Researcher: An arginine on a target loop sits among the binder's acidic side chains. The target is the Bacillus toxin MazF, and the binder is a nanobody, numbered sequentially along its chain.

Target: MILKKGMVKLSENQLVITKHQKLEEWNIRKKELAKNWIENKQSLRGRGIVQGGIYLCELGENLGSEQNSNIGEDRPVIVLSNNTINSTGENIIVAPLSKTLKFRKGTNIPKYRSHYFLFTKKYSFLTYDSAIKAEEMKAVSKVRLNKKLGEISKEDFKRIITRVNGTIS

Starting nanobody: QVQLQESGGGLVQPGGSLRLSCIASGRTSDIEMMGWFRQVPGKERTFVSGIFLDDDETYYVNSVKGRFTISRDRAKNTVYLQMNSLKPEDTAVYYCAAYDSSTGLFYWGQGTQVTVSS

This is the structural model for those sequences.
Amino acid sequence: MILKKGMVKLSENQLVITKHQKLEEWNIRKKELAKNWIENKQSLRGRGIVQGGIYLCELGENLGSEQNSNIGEDRPVIVLSNNTINSTGENIIVAPLSKTLKFRKGTNIPKYRSHYFLFTKKYSFLTYDSAIKAEEMKAVSKVRLNKKLGEISKEDFKRIITRVNGTIS
Amino acid sequence: QVQLQESGGGLVQPGGSLRLSCIASGRTSDIEMMGWFRQVPGKERTFVSGIFLDDDETYYVNSVKGRFTISRDRAKNTVYLQMNSLKPEDTAVYYCAAYDSSTGLFYWGQGTQVTVSS
Repeated sequence: MILKKGMVKLSENQLVITKHQKLEEWNIRKKELAKNWIENKQSLRGRGIVQGGIYLCELGENLGSEQNSNIGEDRPVIVLSNNTINSTGENIIVAPLSKTLKFRKGTNIPKYRSHYFLFTKKYSFLTYDSAIKAEEMKAVSKVRLNKKLGEISKEDFKRIITRVNGTIS
Repeated sequence: QVQLQESGGGLVQPGGSLRLSCIASGRTSDIEMMGWFRQVPGKERTFVSGIFLDDDETYYVNSVKGRFTISRDRAKNTVYLQMNSLKPEDTAVYYCAAYDSSTGLFYWGQGTQVTVSS
């Protein structure tokens, strides 16, 4: 085991063990969410979820480089799906926010065209300056959504949709 | 491969204006962004301004915000840098740059000298 000051650098075997433990913990929580959906489907389906809204989301423990959320530390997501889908469906389409901002070398431009920055100076409901990752959009059940943090401006939403379109076209 | 040709540099007094132009030719279909960098002798190239070709979103280094404006003419495959309120510290060789998303590389023009002095 190689130790780094302030962080433990784990061997590959120890990383596998840690990942399995996180997946087991998430599975327990996931069963609770599944139970909540079955028992409270009508109220969850009827929840008013709006396009361009930012919500805390239980993405859970996933695979590879997919975005995760720790139990008790929900990940902010932006709702991409339109309000017809949001009002009539049980699933919604979201993209995650990350507090890690990556830049093109020597510039203030996002490293990836699929990323879009939101700053706390403009959106005080955010804890961190954040990057929306359009390439990581996914469908999620409404049961995963918790507190609404706020809504972004129409102009910022249009630019995020440019990233979404560029990701799939 | 994309080819870039700059023009519009020159000598100007402090407070003056110049407009740089950059014409893109050759292979342009995967160019995601065009922009401007500048280089002072003895130092590395530094970012000045950029524009994304899909939605015309623009970026500026802090020292030029409010003074420089990047724009483009889609019909002419040309990007412009309008430089107003020029200062001696803006003196540099200005390079047009194009970012090719298929290669992951910047491609450069030959540079045009901008000199701001009294």

What surrounds that arginine?

Modeller: It is the target's R113, which forms salt bridges with D54, D55 and E57 in the binder's CDR2. Nearby, the target offers more positive charge at R104, R159 and R163, and a nonpolar patch at I109 and P110. All the structures and binding changes here are computed predictions, not measurements.

Researcher: Would D54→Q + Y59→M make the binder better?

Modeller: Probably not; it looks far worse. The binder's D54 pairs with target R113, while Y59, also in CDR2, lies against target N108, I109 and P110. The mutant gives up a charge and a ring together. It has no reliable predicted pose, so its new contacts are unknown.

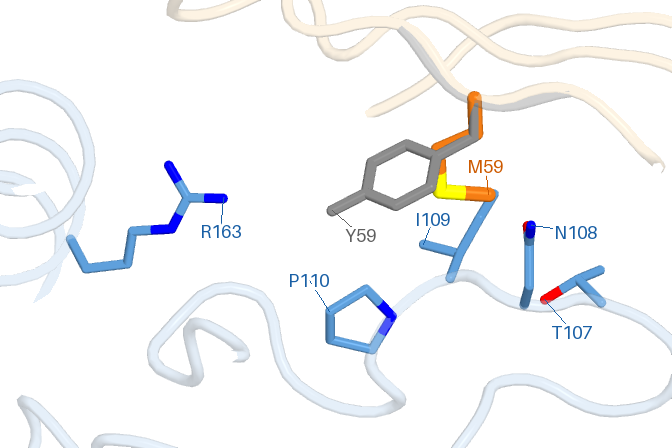
Y59→M on the parent's pose near target N108, I109 and P110, with the old side chain gray, the new one orange and target residues blue. Only one of the repeated predictions is pictured each time, with dashes for its possible hydrogen bonds; the text goes by what most predictions agree on, which may be fewer bonds.

Researcher: Is the D55→E + Y59→M mutant predicted to be the better binder?

Modeller: No, it is predicted far worse, with no dependable placement. The binder's D55 bridges to target R113, R159 and R163. Glutamate keeps the charge but reaches farther, which may fit poorly, though the missing ring at 59 could equally be responsible.

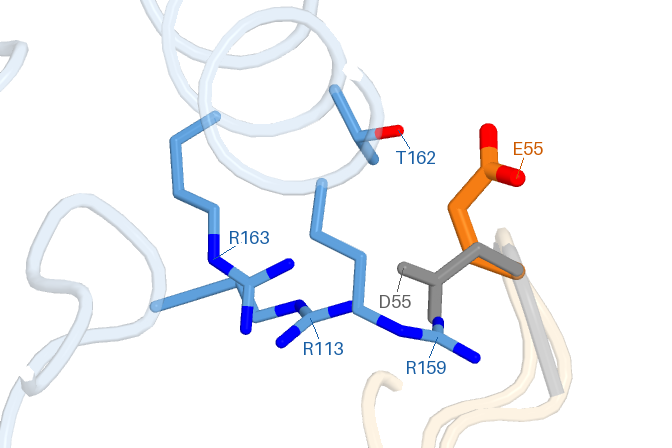
D55→E on the parent's pose, with target R113, R159, T162 and R163.

Researcher: Does the binder hold the target better with M33→I + Y59→V?

Modeller: No, predicted binding is much worse, and the docking is uncertain. M33 in CDR1 and Y59 both touch target I109. The replacements are hydrophobic, but their shorter, branched side chains may not cover the same surface.

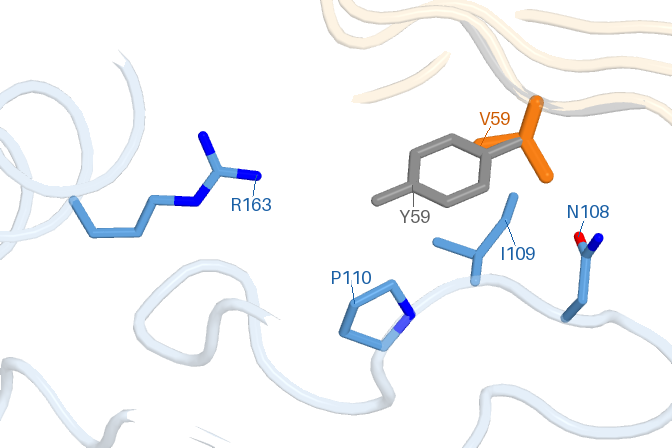
Y59→V on the parent's pose, with target N108, I109 and P110.

Researcher: Would E57→D + Y99→R + S102→R improve it?

Modeller: Probably not; it looks far worse and has no convincing pose. The binder's E57 bridges to target R113 and R163. In CDR3, Y99 rests against target R104, and S102 has no lasting contact. Shortening an acid while adding arginines near a positive surface plausibly weakens the attraction.

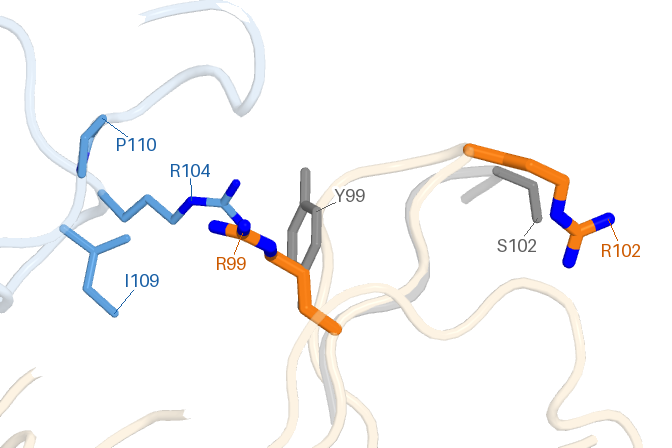
Y99→R + S102→R on the parent's pose, with target R104, I109 and P110.

Researcher: Is the E32→F + Y59→W mutant predicted to bind better?

Modeller: No, far worse, and it cannot be placed with confidence. E32 in CDR1 forms a salt bridge with target R104 that phenylalanine cannot make. Tryptophan keeps position 59 aromatic but may be too bulky. Either mutation could explain the loss.

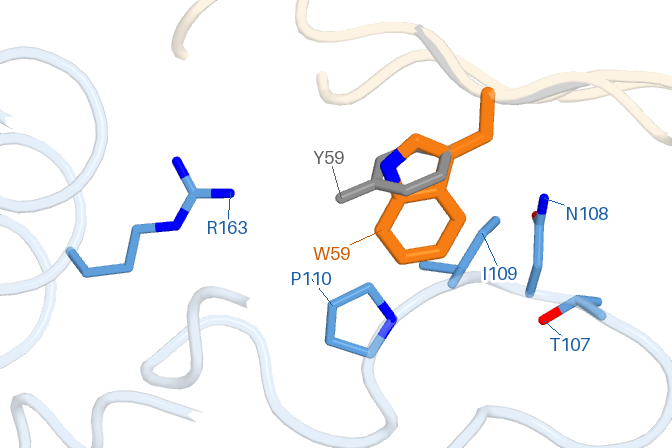
Y59→W on the parent's pose, with target N108, I109 and P110.

Researcher: Does it bind better with D54→M + L105→G?

Modeller: No, the prediction is much worse, with the pose unresolved. Methionine cannot keep the binder's salt bridge from position 54 to target R113. The binder's L105 has no stable target contact, but glycine there might loosen CDR3. This pair does not separate those effects.

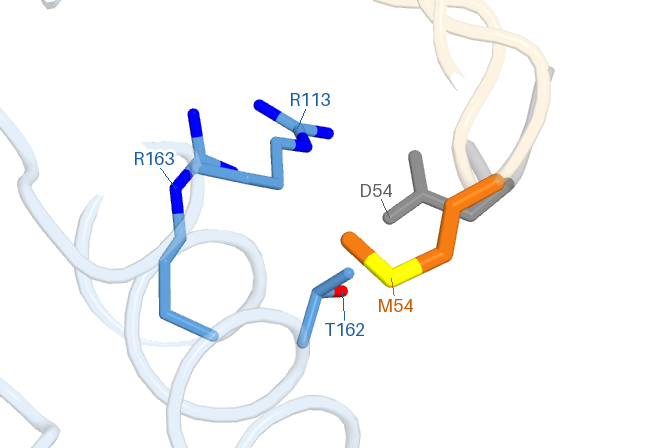
D54→M on the parent's pose, with target R113, T162 and R163.

Researcher: Would F52→Y + D54→S make a better binder?

Modeller: Probably not; it looks far worse, again without a trustworthy pose. F52 in CDR2 nestles among target R104, I109 and R113. Tyrosine adds a hydroxyl that may be hard to accommodate there, while serine removes the neighbouring acid.

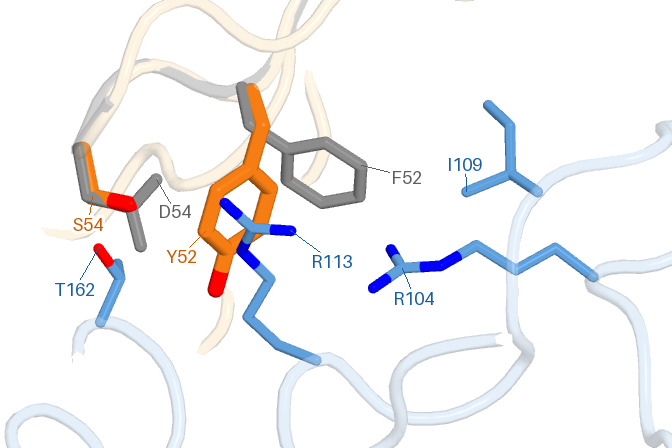
F52→Y + D54→S on the parent's pose, with target R104, I109 and R113.

Researcher: Is F52→N + Y59→R predicted to be an improvement?

Modeller: No, it is predicted far worse, and no clear binding arrangement emerges. Both original rings touch target I109. A polar amide and a positive side chain are probably poor partners for that hydrophobic residue, especially with target arginines close by.

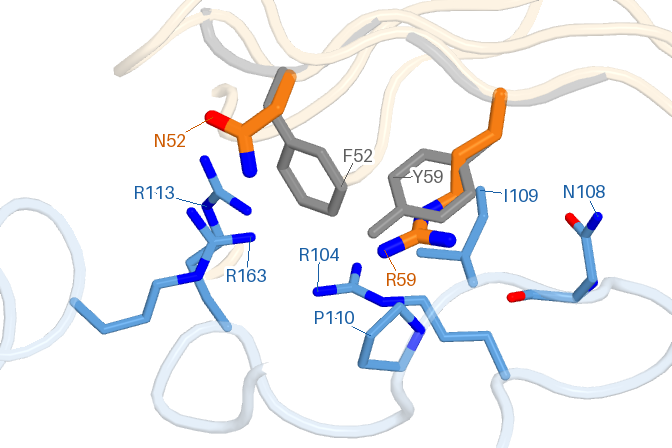
F52→N + Y59→R on the parent's pose, with target R104, I109, P110 and R113.

Researcher: Does it bind better with D54→M + Y59→F + Y99→D?

Modeller: Yes, it is predicted better, and this mutant becomes the parent sequence. The binder's D99 turns a simple contact with target R104 into a salt bridge. F59 keeps the tyrosine's contacts with target N108, I109 and P110. M54 trades its salt bridge for contact with target R113 and T162.

Elsewhere, the binder's F52 leaves target R113 and gains P110, while D55 and E57 lose their bridges to R113. Those bridges, and the acid at 54, therefore seem dispensable in this combination. No single mutation can take the credit.

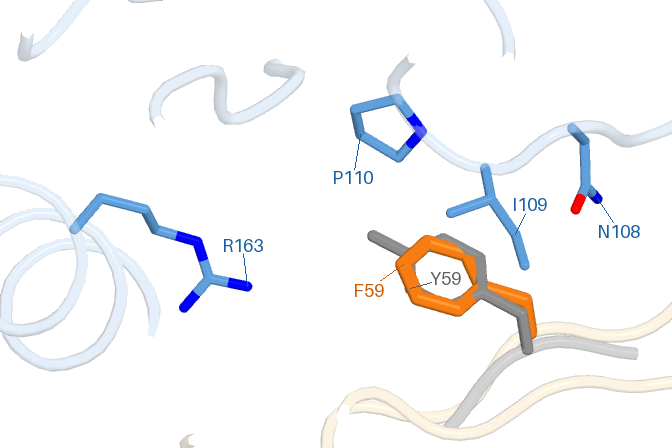
Y59→F beside target N108, I109 and P110.

Researcher: Would I31→T + E32→D improve that parent sequence?

Modeller: Probably, yes, and both mutations carry forward. In this parent, the binder's E32 bridges to target R104 and R113. The shorter aspartate keeps those bridges and also lies against R104, while the binder's F52 loses contact with that arginine. Position 31 in CDR1 has no steady contact before or after, so the contacts only partly explain the gain.

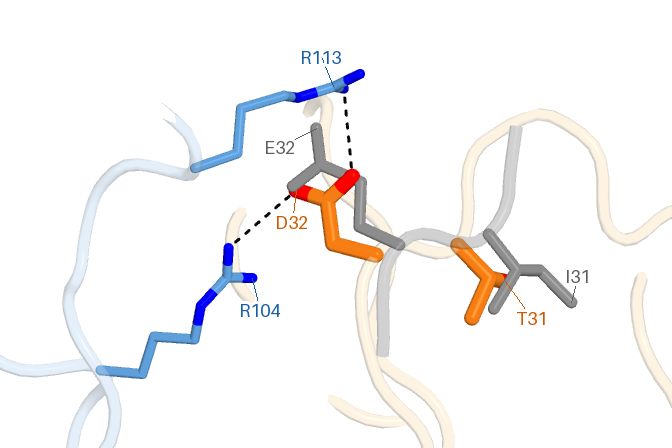
I31→T + E32→D with target R104 and R113.

Researcher: Is the D32→E + F59→Y mutant predicted to be the better binder?

Modeller: No, it is predicted worse, so the parent sequence stays. Both restored residues keep their target partners, although E32 lies less closely against R104. The binder's M54 loses target R113, and E57 switches its salt bridge from target R163 to R159. That rearrangement may be the cost, but neither mutation is isolated.

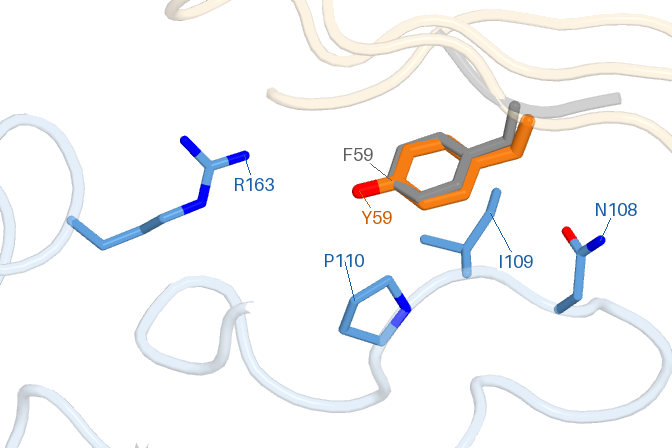
F59→Y beside target N108, I109 and P110.

Researcher: Does it bind better with F52→L + F106→Y?

Modeller: Yes, predicted binding improves, making this the new parent sequence. The binder's L52 keeps target I109 but gives up P110, so a ring seems unnecessary there. In CDR3, F106 only grazes target K105 and T107, whereas Y106 settles against K105 and hydrogen-bonds to its backbone. That bond is a plausible source of the gain, though leucine may contribute.

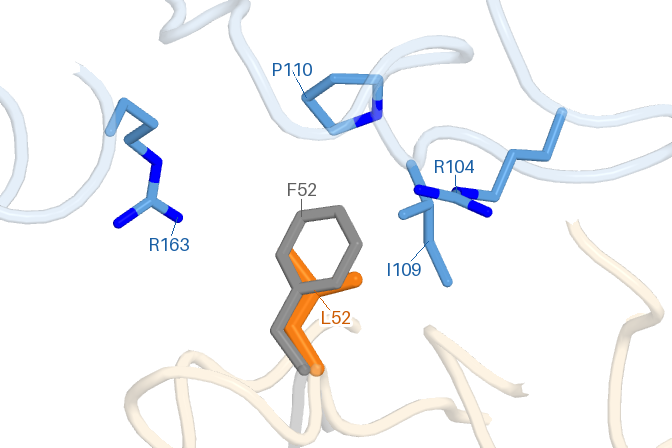
F52→L with target R104, I109 and P110.

Researcher: Would D55→T + D56→L make the binder better?

Modeller: Probably not; it looks far worse, with no reliable pose. The binder's D55 now has a backbone hydrogen bond to target R159 and salt bridges to R159 and R163. Its neighbour D56 just brushes R159. Removing both negative charges probably leaves CDR2 poorly matched to these helix arginines.

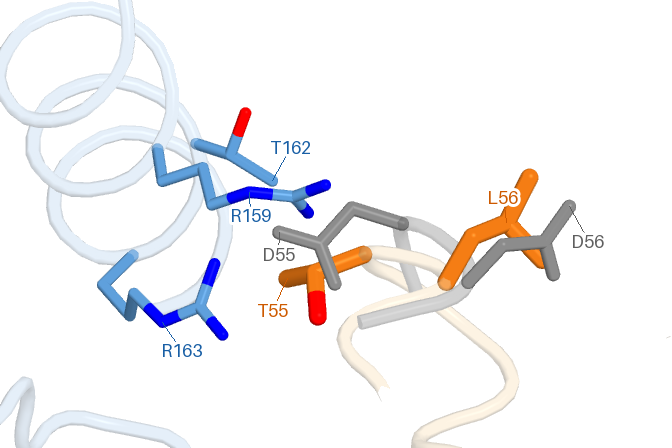
D55→T + D56→L on the parent's pose, with target R159, T162 and R163.

Researcher: Is the D55→Y + S101→W mutant predicted to bind better?

Modeller: No, far worse, and its placement is uncertain. Tyrosine cannot reproduce the binder's salt bridges from D55 to target R159 and R163. S101 in CDR3 has no persistent contact, so the effect of a large ring there is unclear. Loss of the acid is a feature shared with the previous mutant.

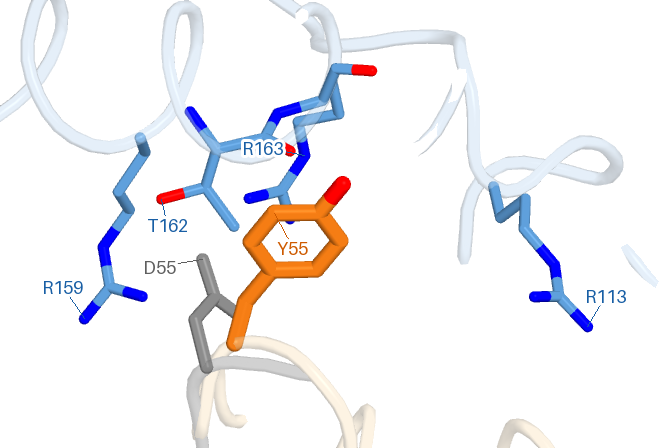
D55→Y on the parent's pose, with target R113, R159 and R163.

Researcher: Does it bind better with L52→R + E57→P + S101→T?

Modeller: No, the prediction is much worse, with no dependable pose. Arginine replaces a hydrophobic partner of target I109. Proline removes the binder's salt bridge from E57 to target R163 and may distort CDR2. Those look like bigger disturbances than the small change at 101.

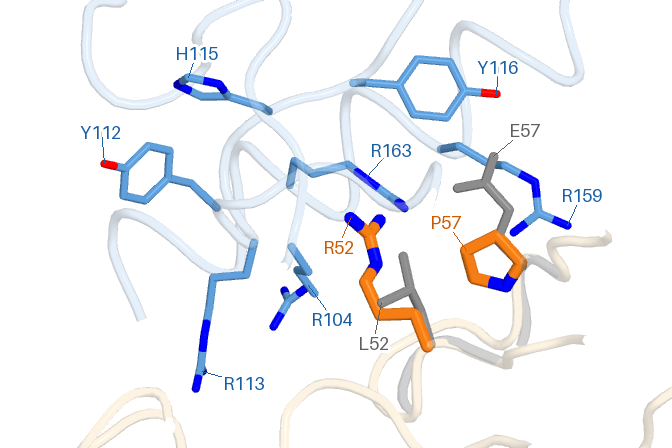
L52→R + E57→P on the parent's pose, with target R104, R113, Y116, R159 and R163.

Researcher: Would D30→S + D32→E improve it?

Modeller: Probably, yes, and this becomes the parent sequence. Position 30 in CDR1 makes no lasting target contact with either residue. The binder's E32 keeps the bridges to target R104 and R113, with its close contact shifting from R104 to R113. These contacts do not really explain the gain. Each acid at 32 appears in an improved mutant, so the better length may depend on its neighbours.

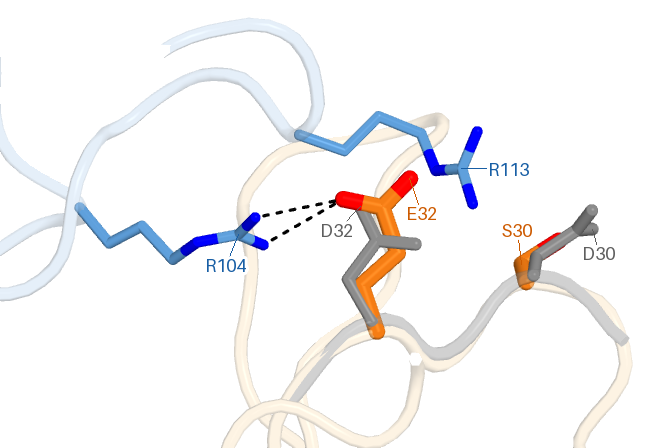
D30→S + D32→E with target R104 and R113.

Researcher: Is the L52→V + D55→Y mutant predicted to be the better binder?

Modeller: No, it is predicted far worse. The smaller V52 hardly reaches target I109. The binder's Y55 hydrogen-bonds to the backbone of target R113 and touches R113, T162 and R163, but the aspartate's salt bridges are gone. The binder's E57 gains a bridge to target R159, while M54 loses R163. The new contacts apparently cannot make up for the lost charge and hydrophobic contact.

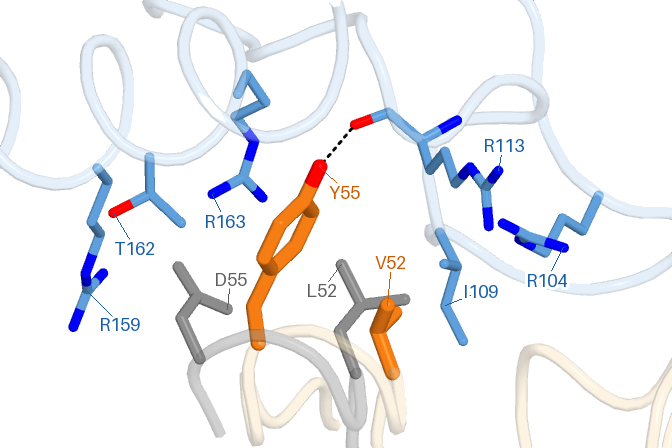
L52→V + D55→Y with target I109, R113, R159, T162 and R163.

Researcher: Which design comes out best overall?

Modeller: The parent sequence formed by D30→S + D32→E. It is predicted to be far better than the start, with a confidently modelled interface. Relative to the start, it carries D30→S + I31→T + F52→L + D54→M + Y59→F + Y99→D + F106→Y, and position 32 is glutamate again.

Best design: QVQLQESGGGLVQPGGSLRLSCIASGRTSSTEMMGWFRQVPGKERTFVSGILLMDDETFYVNSVKGRFTISRDRAKNTVYLQMNSLKPEDTAVYYCAADDSSTGLYYWGQGTQVTVSS

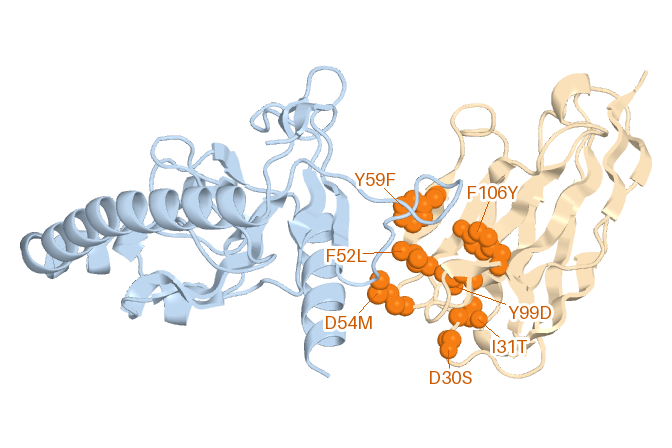
The whole final complex, with the target pale blue, the binder pale orange and side chains that differ from the start as orange spheres.

Researcher: What does this target want from a binder?

Modeller: The predictions favor acids facing its arginines, around a hydrophobic centre. On the binder, that means an acid at 32 for target R104 and R113, D99 for R104, D55 for R159 and R163, and E57 for R163. Not every arginine contact needs a charge, since the binder's M54 rests against target R113 and R163.

The binder's M33, framework F47, L52 and F59 cover target I109, with F59 also reaching N108 and P110. Binder Y60 adds a backbone hydrogen bond to target N108, and binder Y106 bonds to the backbone of target K105.

The predictions argue against replacing D55, adding arginines near this positive surface, putting polar or very small residues at 52, or straying from phenylalanine or tyrosine at 59. Because the mutations come in combinations, these are patterns across mutants rather than isolated effects.